The target is a PD-(D/E)XK nuclease superfamily protein from Tepidibacter, or possibly one domain of it.

Target sequence: MEKLKNIYFSQSCIDTYDTCKLKFKKIYIDNINWSGDNKNFGSKFHLLAQRYYVGIDTNLDKTKEEYVFFENLKKFLRRDKNMYPEYTIRYKRGDLKLLAKIDLLKIEENKITIYDWKTNKSKLDRYQLENSYQTKIYLHNVTENFKVLPKNVTLIYYNPRFNEFLEVYYSDEKHLKYKLELKNKIIEIVNQKVFDEKLGKHCKFCQFNAICNEQWTNIDFLLDY

Starting minibinder: GEDVIDLISTFLANVENGEFDEEDILELLVYLLWEMAKGDDDDGSILKEFIKELLKRVDDKGEDKLVKKMSVIFSEDTVEKVVKILKSL

This is the structural model for those sequences.
């Protein structure tokens, strides 16, 4: 309960809670966290992007999978002084604590643009992205942190695999709505008392799979009883 | 719509449980008044009842804060429409 109120909630945190409350408890309450350098394409691409926008030139081997997509990124958005990669915003107002880890923030006199790099092998889905907690937290936290009008904040999702992007515009109405939705969600989570496992397709890739395989067998017997 | 009603219902439960402060209530009031101002005339009875209930939780100083918040967010035309709605309550 007290530990829950100290959490800064990110999209990853909230999505974990919605996916499996037991996994949420293990990671965010018990602090059993497996983090390591992930060698997958997404992690490599985000690192390349970060280096580029801080001004580091990477001589990337043209035979690497990420070369073409990194070249697409550079053509899509050339680096500039007003760009801040891997920008973190911790928002706090009372019990509402929200964490945004932004891939790239571009700050102009009358406009702030949030960029998020998607490396999925599927095209961008506007409905899914606009309704995601990532969209809500990013737009909210940037607007509040920089004290700008919502209409002057835009979020752009970019996927270099398809060289496609999606713009999500913001407004006073969205800002009020998102804040209320986020408050309601955070209160739901911080008042959660029982953190049961939820078996599903996500268990295949869960870091706690081995533990739940034993518990899954025992729990299935008890739940059926 | 139903999305708005679900949001309000959850919020009211949180207010009853003491999870929200006056600023939260004012922000919800601004949102509800915005929804009424942009909607047609026939969606109002449920929203009006929610607004009435929330206004009971706001003192005279809170009402001044509400007007101030609306003036920053809404156009003058919208503020006039919202004030008319408030007087009808």
């Amino acid at each position: 309960m007290e530990k829950l109120k100290n959490i800064y909630f990110s999209q990853s945190c909230i999505d974990t809670y919605d996916t499996c409350k037991l996994k949420f408890k293990k990671i965010y309450i018990d602090n059993i966290n497996w983090s390591g350098d992930n060698k997958n394409f997404g992690s490599k691409f985000h690192l390349l992007a970060q280096r580029y926008y801080v001004g580091i030139d990477t001589n990337l081997d043209k035979t690497k999978e990420e070369y073409v997509f990194f070249e697409n990124l550079k053509k899509f958005l050339r680096r500039d002084k007003n760009m801040y990669p891997e920008y973190t915003i911790r928002y706090k107002r009372g019990d509402l604590k929200l964490l945004a880890k932004i891939d790239l923030l571009k700050i102009e006199e009358n406009k702030i643009t949030i960029y998020d790099w998607k490396t999925n092998k599927s095209k961008l889905d506007r409905y899914q992205l606009e309704n995601s907690y990532q969209t809500k937290i990013y737009l909210h936290n940037v607007t509040e942190n920089f004290k700008v009008l919502p209409k002057n904040v835009t979020l752009i999702y970019y996927n270099p695999r398809f060289n496609e992007f999606l713009e999500v515009y913001y407004s006073d109405e969205k800002h009020l709505k998102y804040k209320l939705e986020l408050k309601n969600k955070i209160i739901e989570i911080v008042n959660q008392k029982v953190f049961d496992e939820k078996l599903g397709k996500h268990c295949k890739f869960c870091q706690f799979n081995a533990i739940c395989n034993e518990q899954w067998t025992n729990i299935d017997f008890l739940l059926d009883y | 719509g139903e999305d708005v009603i679900d949001l309000i219902s959850t919020f009211l439960a949180n207010v009853e449980n003491g999870e929200f402060d006056e600023e939260d209530i004012l922000e919800l009031l601004v949102y509800l008044l915005w929804e009424m101002a942009k909607g047609d005339d026939d969606d109002g009875s449920i929203l009006k009842e929610f607004i009435k209930e929330l206004l009971k939780r706001v003192d005279d100083k809170g009402e001044d804060k509400l007007v101030k918040k609306m003036s920053v967010i809404f156009s003058e035309d919208t503020v006039e429409k919202v004030v008319k709605i408030l007087k009808s309550l």

All structures and binding effects here come from computer prediction, not laboratory tests.

The first variant puts arginine in place of the binder's Val72, and it is predicted to bind far tighter than the start. The starting design has no reliable docked position, whereas Arg72, on helix 4, lies against target Asp172 and forms a salt bridge with it. A long, positive side chain reaches a carboxylate as valine cannot, which plausibly anchors the binder. This becomes the template, the design that further mutations build on.

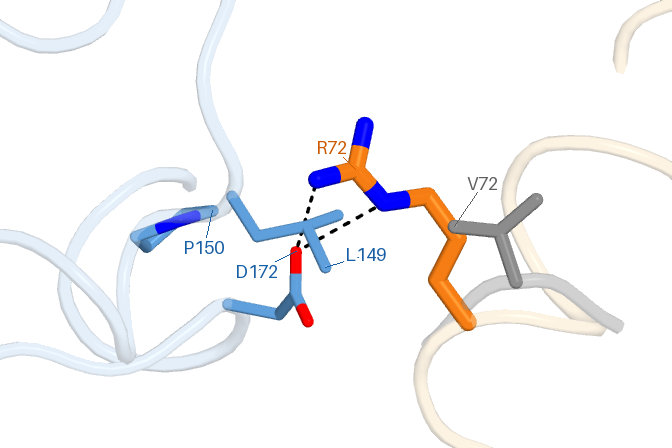
Arginine (orange) in place of Val72 (gray) near target Leu149, Pro150 and Asp172 (blue), with the old binder overlaid on the new pose. Dashes in these pictures mark polar contacts in a single prediction; the text counts only contacts that most of the models share.

Once arginine replaces Phe20 and tryptophan replaces Asp21, the modelled binding becomes far weaker. In the template's loop between helices 1 and 2, Phe20 rests on target Lys183 and Ile187, while Asp21 pairs with target Arg93. The variant has no dependable pose, and either mutation could be responsible.

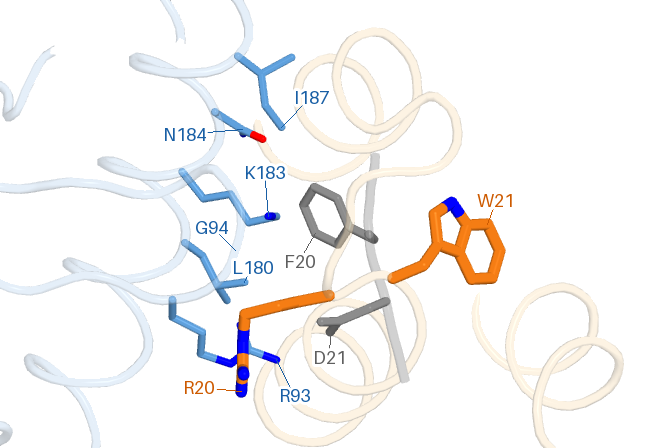
Arginine and tryptophan in place of Phe20 and Asp21, overlaid on the template's pose near target Arg93, Lys183 and Ile187.

Aspartate in place of Glu23 with phenylalanine in place of Leu28 is predicted to reduce affinity sharply. These helix 2 residues originally touch target Arg93 and Leu180, respectively, but the variant fails to dock convincingly. Shorter reach at 23 or crowding at 28 could explain it.

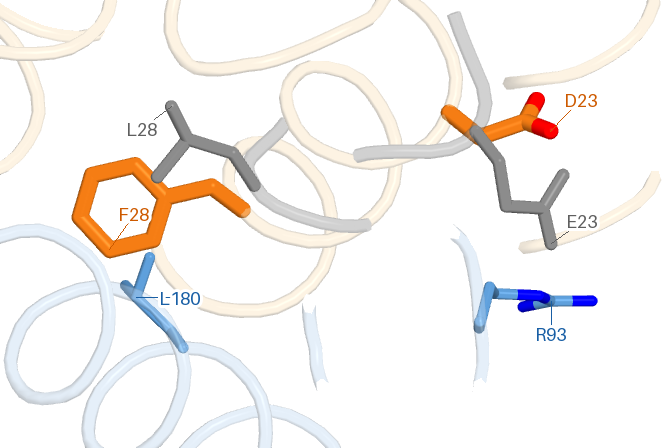
Aspartate and phenylalanine in place of Glu23 and Leu28, with target Arg93 and Leu180.

With tyrosine in place of Phe20 and asparagine in place of Asp21, computed engagement is comparable to the template's. Tyr20 keeps the ring against target Lys183 and Ile187 and adds a hydrogen bond to target Asn184, while neutral Asn21 gives up the salt bridge to target Arg93. The effects may cancel, or both may be small. The template stays.

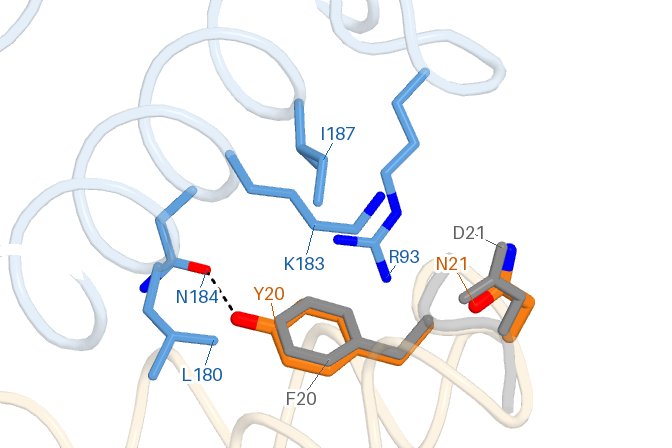
Tyrosine and asparagine in place of Phe20 and Asp21, with target Arg93, Lys183, Asn184 and Ile187.

Against the template, phenylalanine in place of Leu7 plus alanine in place of Leu28 gives weaker predicted binding. Leu7, on helix 1, only grazes the target, whereas Phe7 lies on target Leu180, Glu181 and Asn184, with a backbone hydrogen bond to the last. Ala28 still touches target Leu180. However, binder Arg72 loses its salt bridge and binder Glu35 approaches the similarly charged target Glu173, so the local gain seems to come with a less favorable seating.

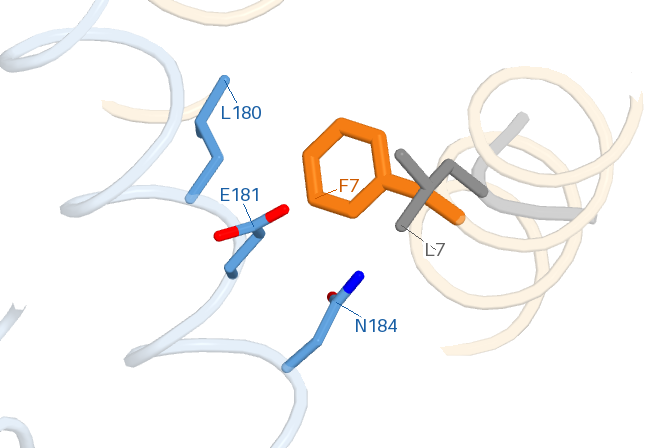
Phenylalanine in place of Leu7, with target Leu180, Glu181 and Asn184.

Introduce glycine in place of Glu27 and isoleucine in place of Arg72, and the expected binding becomes far weaker. Glu27, on helix 2, contacts target Leu176 and forms a salt bridge with target Lys179, while Arg72 pairs with target Asp172. Both charge pairs are removed and no reliable pose remains, though their shares of the loss are unknown.

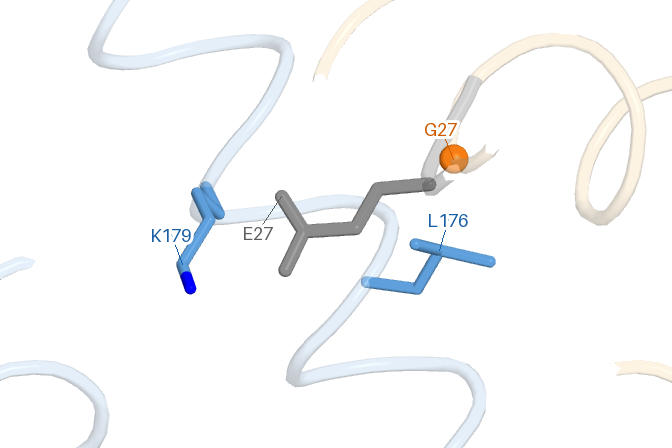
Glycine in place of Glu27, with target Leu176 and Lys179.

Histidine in place of Phe20 with phenylalanine in place of Tyr31 is strongly affinity-reducing in the prediction. The smaller, more polar His20 only brushes target Lys183 and Ile187. On helix 2, Phe31 keeps tyrosine's contacts with target Lys177 and Leu180 and adds target Leu176. That makes position 20 the likelier cause, although the missing hydroxyl at 31 could matter too.

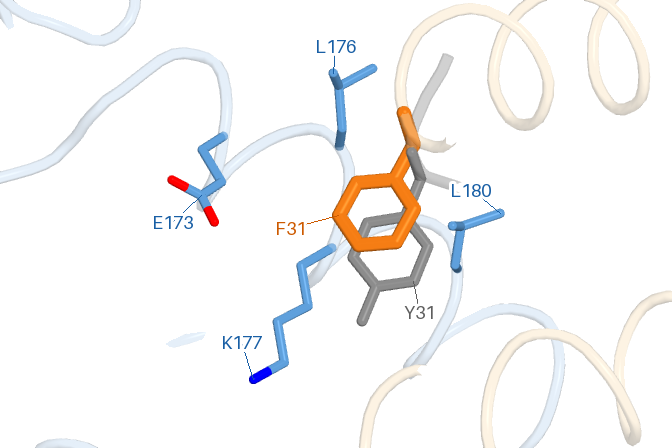
Phenylalanine in place of Tyr31, with target Glu173, Leu176, Lys177 and Leu180.

Glutamine in place of Phe11 lowers modelled engagement relative to the template. This helix 1 position trades packing on target Leu180 and Asn184 for a hydrogen bond to Asn184. Binder Thr10 also leaves that asparagine and binder Arg72 loses its salt bridge, so the new bond apparently fails to cover the losses.

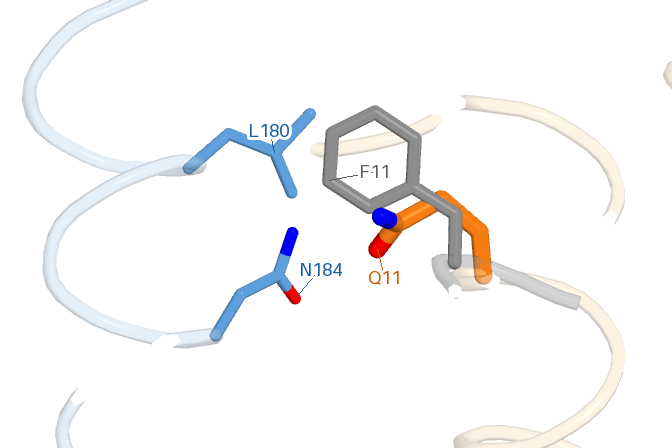
Glutamine in place of Phe11, with target Leu180 and Asn184.

Compared with the template, serine in place of Phe11 is predicted to bind far tighter. Like glutamine, serine hydrogen-bonds to target Asn184, so the bond alone cannot explain the difference. Here binder Leu7 and Phe20 both reach target Leu180, and Leu7 also meets target Lys177, although a few other contacts lapse. A small side chain probably lets its neighbors settle onto the target helix. The new template carries Ser11 and Arg72.

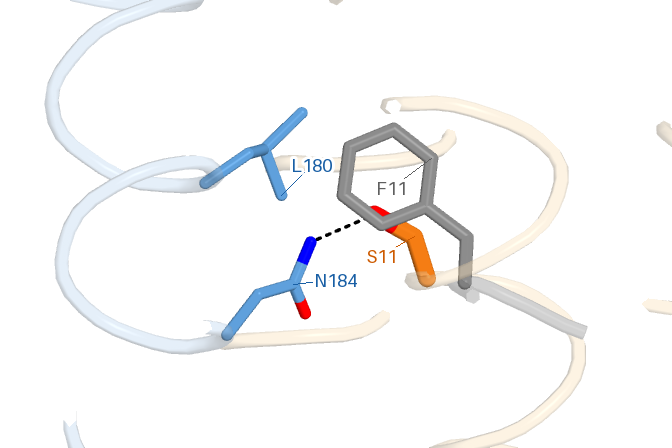
Serine in place of Phe11, with target Leu180 and Asn184.

Once proline replaces Glu27, the design becomes a weaker binder in the model. Pro27 still touches target Lys179 but cannot form a salt bridge, and proline tends to distort helices. A new charge pair between binder Glu23 and target Arg93 does not appear to compensate.

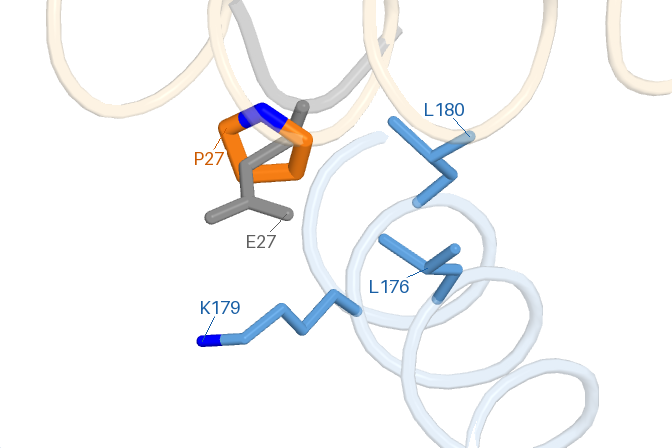
Proline in place of Glu27, with target Leu176, Lys179 and Leu180.

Glutamate in place of Asp3 comes out as affinity-neutral in the prediction. Asp3, early in helix 1, hardly reaches target Lys177, while the longer Glu3 forms a salt bridge with it. Binder Leu7 loses its contact with that same lysine, so this may simply be an even trade. Asp3 stays.

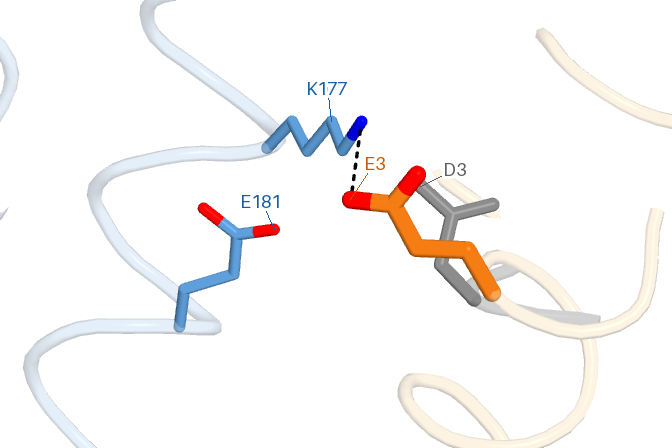
Glutamate in place of Asp3, with target Lys177 and Glu181.

The computed effect of proline in place of Phe20 is reduced engagement. The phenyl ring covers target Leu180, Lys183 and Ile187, whereas proline makes no lasting contact. Neighboring binder Glu19 also lets go of target Ile187 and Asn191, suggesting that the loop as a whole is disturbed.

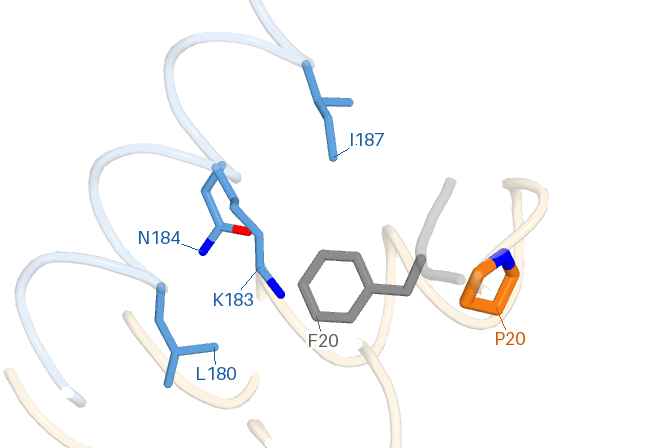
Proline in place of Phe20, with target Leu180, Lys183, Asn184 and Ile187.

The variant with valine in place of Ile73 and the template are expected to bind about equally. On helix 4, Val73 keeps the contact with target Asp172 and also touches target Leu176. Either branched hydrophobic residue seems to fit, and Ile73 is retained.

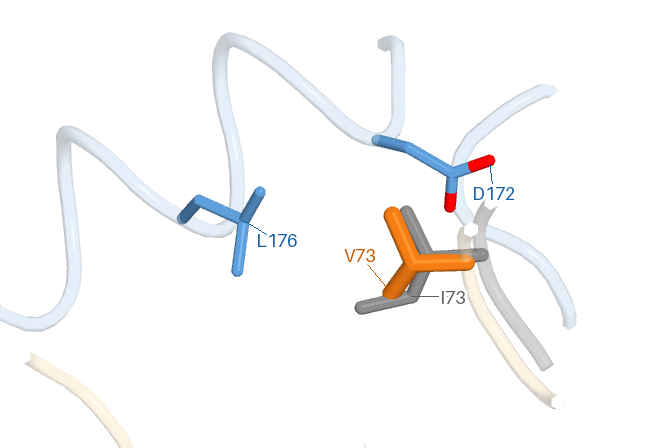
Valine in place of Ile73, with target Asp172 and Leu176.

Put valine in place of Glu19, and predicted binding becomes weaker. Both residues rest on target Ile187, but only glutamate hydrogen-bonds to target Asn191. This loop position appears to benefit from a polar tip as well as a carbon stem.

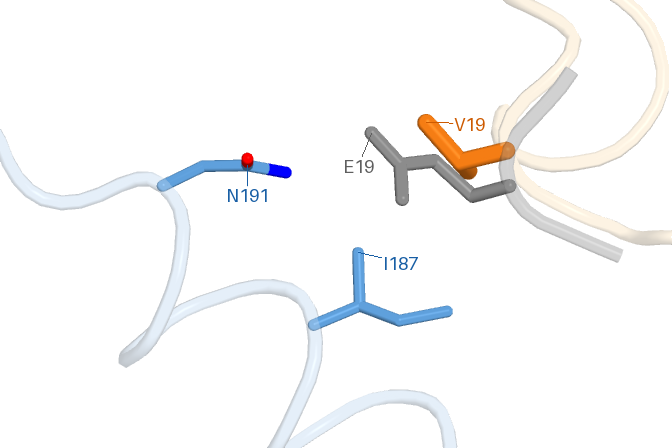
Valine in place of Glu19, with target Ile187 and Asn191.

Aspartate in place of Glu27 together with alanine in place of Leu86 is predicted to enhance affinity. Asp27 preserves the salt bridge to target Lys179 while its packing shifts from that lysine to target Leu176, and binder Arg72 gains packing on target Asp172. Position 86, on helix 5, has no persistent target contact either way. The shorter acid may fit more snugly, but an indirect contribution from alanine cannot be excluded. Both mutations join the template.

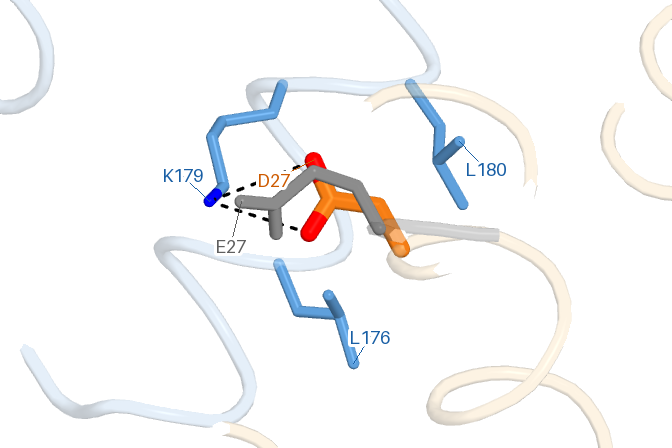
Aspartate in place of Glu27, with target Leu176, Lys179 and Leu180.

With proline in place of Asp3, modelled engagement falls below the template's. In this template Asp3 does form a salt bridge with target Lys177, while Pro3 makes no stable contact. Binder Leu7, Glu23 and Arg72 lose packing too, hinting at a shift across the interface.

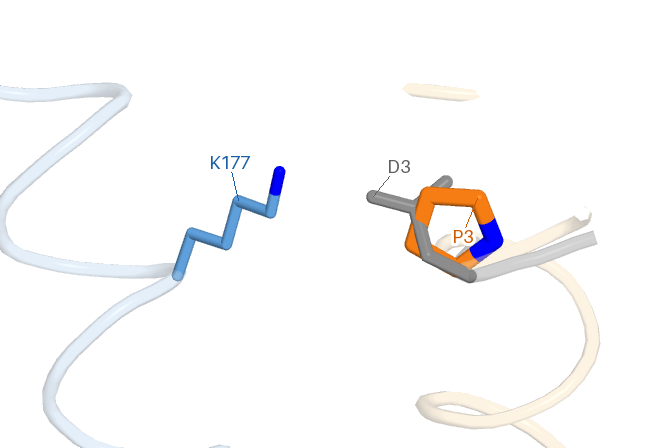
Proline in place of Asp3, with target Lys177.

Next to the template, methionine in place of both Glu19 and Leu28 gives far weaker predicted binding. Met19, like valine, keeps target Ile187 but loses the hydrogen bond to target Asn191, and Met28 still touches target Leu180. Binder Leu7, Asp27 and Arg72 lose packing, and binder Glu35 nears target Glu173 despite a new salt bridge there from binder Lys38. The alanine variant at 28 shows the same pairing of like charges, so Leu28 may help set the binder's angle, but it is never changed alone.

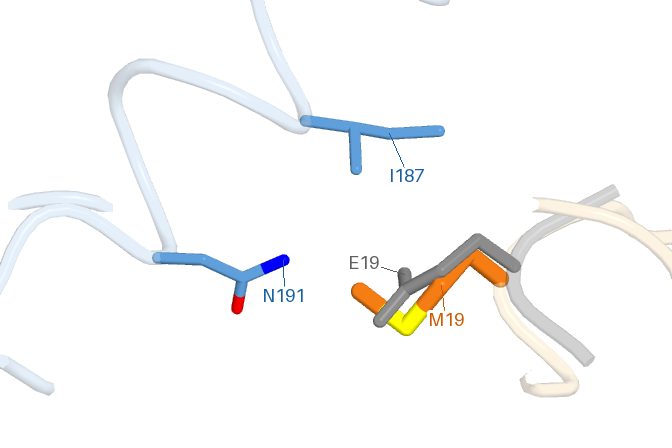
Methionine in place of Glu19, with target Ile187 and Asn191.

Once isoleucine replaces Phe20, the computed binding becomes far weaker. Phenylalanine spans target Leu180, Lys183, Asn184 and Ile187, whereas isoleucine reaches only Lys183. Hydrophobicity alone seems insufficient, and the patch probably needs the breadth of a large, flat ring.

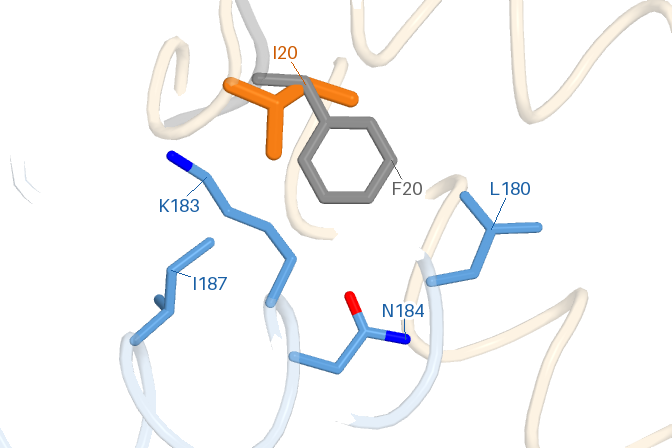
Isoleucine in place of Phe20, with target Leu180, Lys183, Asn184 and Ile187.

The best design overall carries Ser11, Asp27, Arg72 and Ala86. It has a confidently modelled interface and is predicted to bind far better than the start.

Final sequence: GEDVIDLISTSLANVENGEFDEEDILDLLVYLLWEMAKGDDDDGSILKEFIKELLKRVDDKGEDKLVKKMSRIFSEDTVEKVVKIAKSL

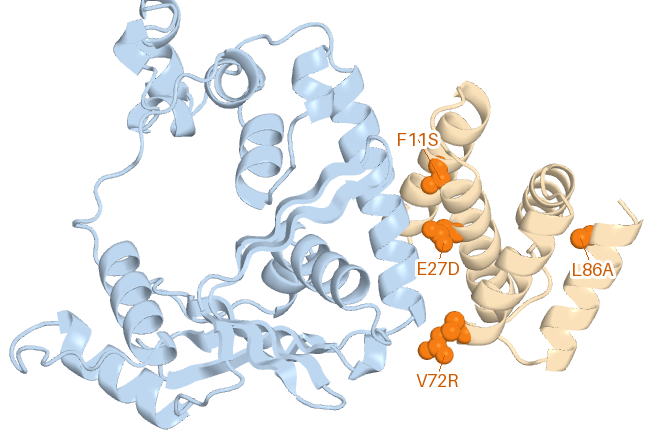
The final complex, with the target pale blue, the binder pale orange and side chains that differ from the start as orange spheres.

For this target, the predictions favor a binder that follows the helical surface from Asp172 to Asn191, with nonpolar packing in the middle and matched charges around it. The clearest gains come from arginine at binder position 72, facing target Asp172, and a small serine at 11, facing target Asn184. Position 20 does best with a large aromatic ring: phenylalanine, or possibly tyrosine. Binder Leu7, Leu28 and Tyr31 complete the packing around target Leu180, and position 73 accepts isoleucine or valine.

Around that center, the models favor acids at binder positions 27 and 3, for target Lys179 and Lys177, and glutamate at 19 for target Asn191. Binder Asp21 and Asp24 pair with target Arg93, though the Asp21 bridge may be dispensable. The predictions argue against proline at 3, 20 or 27, larger residues such as phenylalanine or glutamine at 11, a purely nonpolar side chain at 19, losing the ring at 20, and changes that bring binder Glu35 close to target Glu173.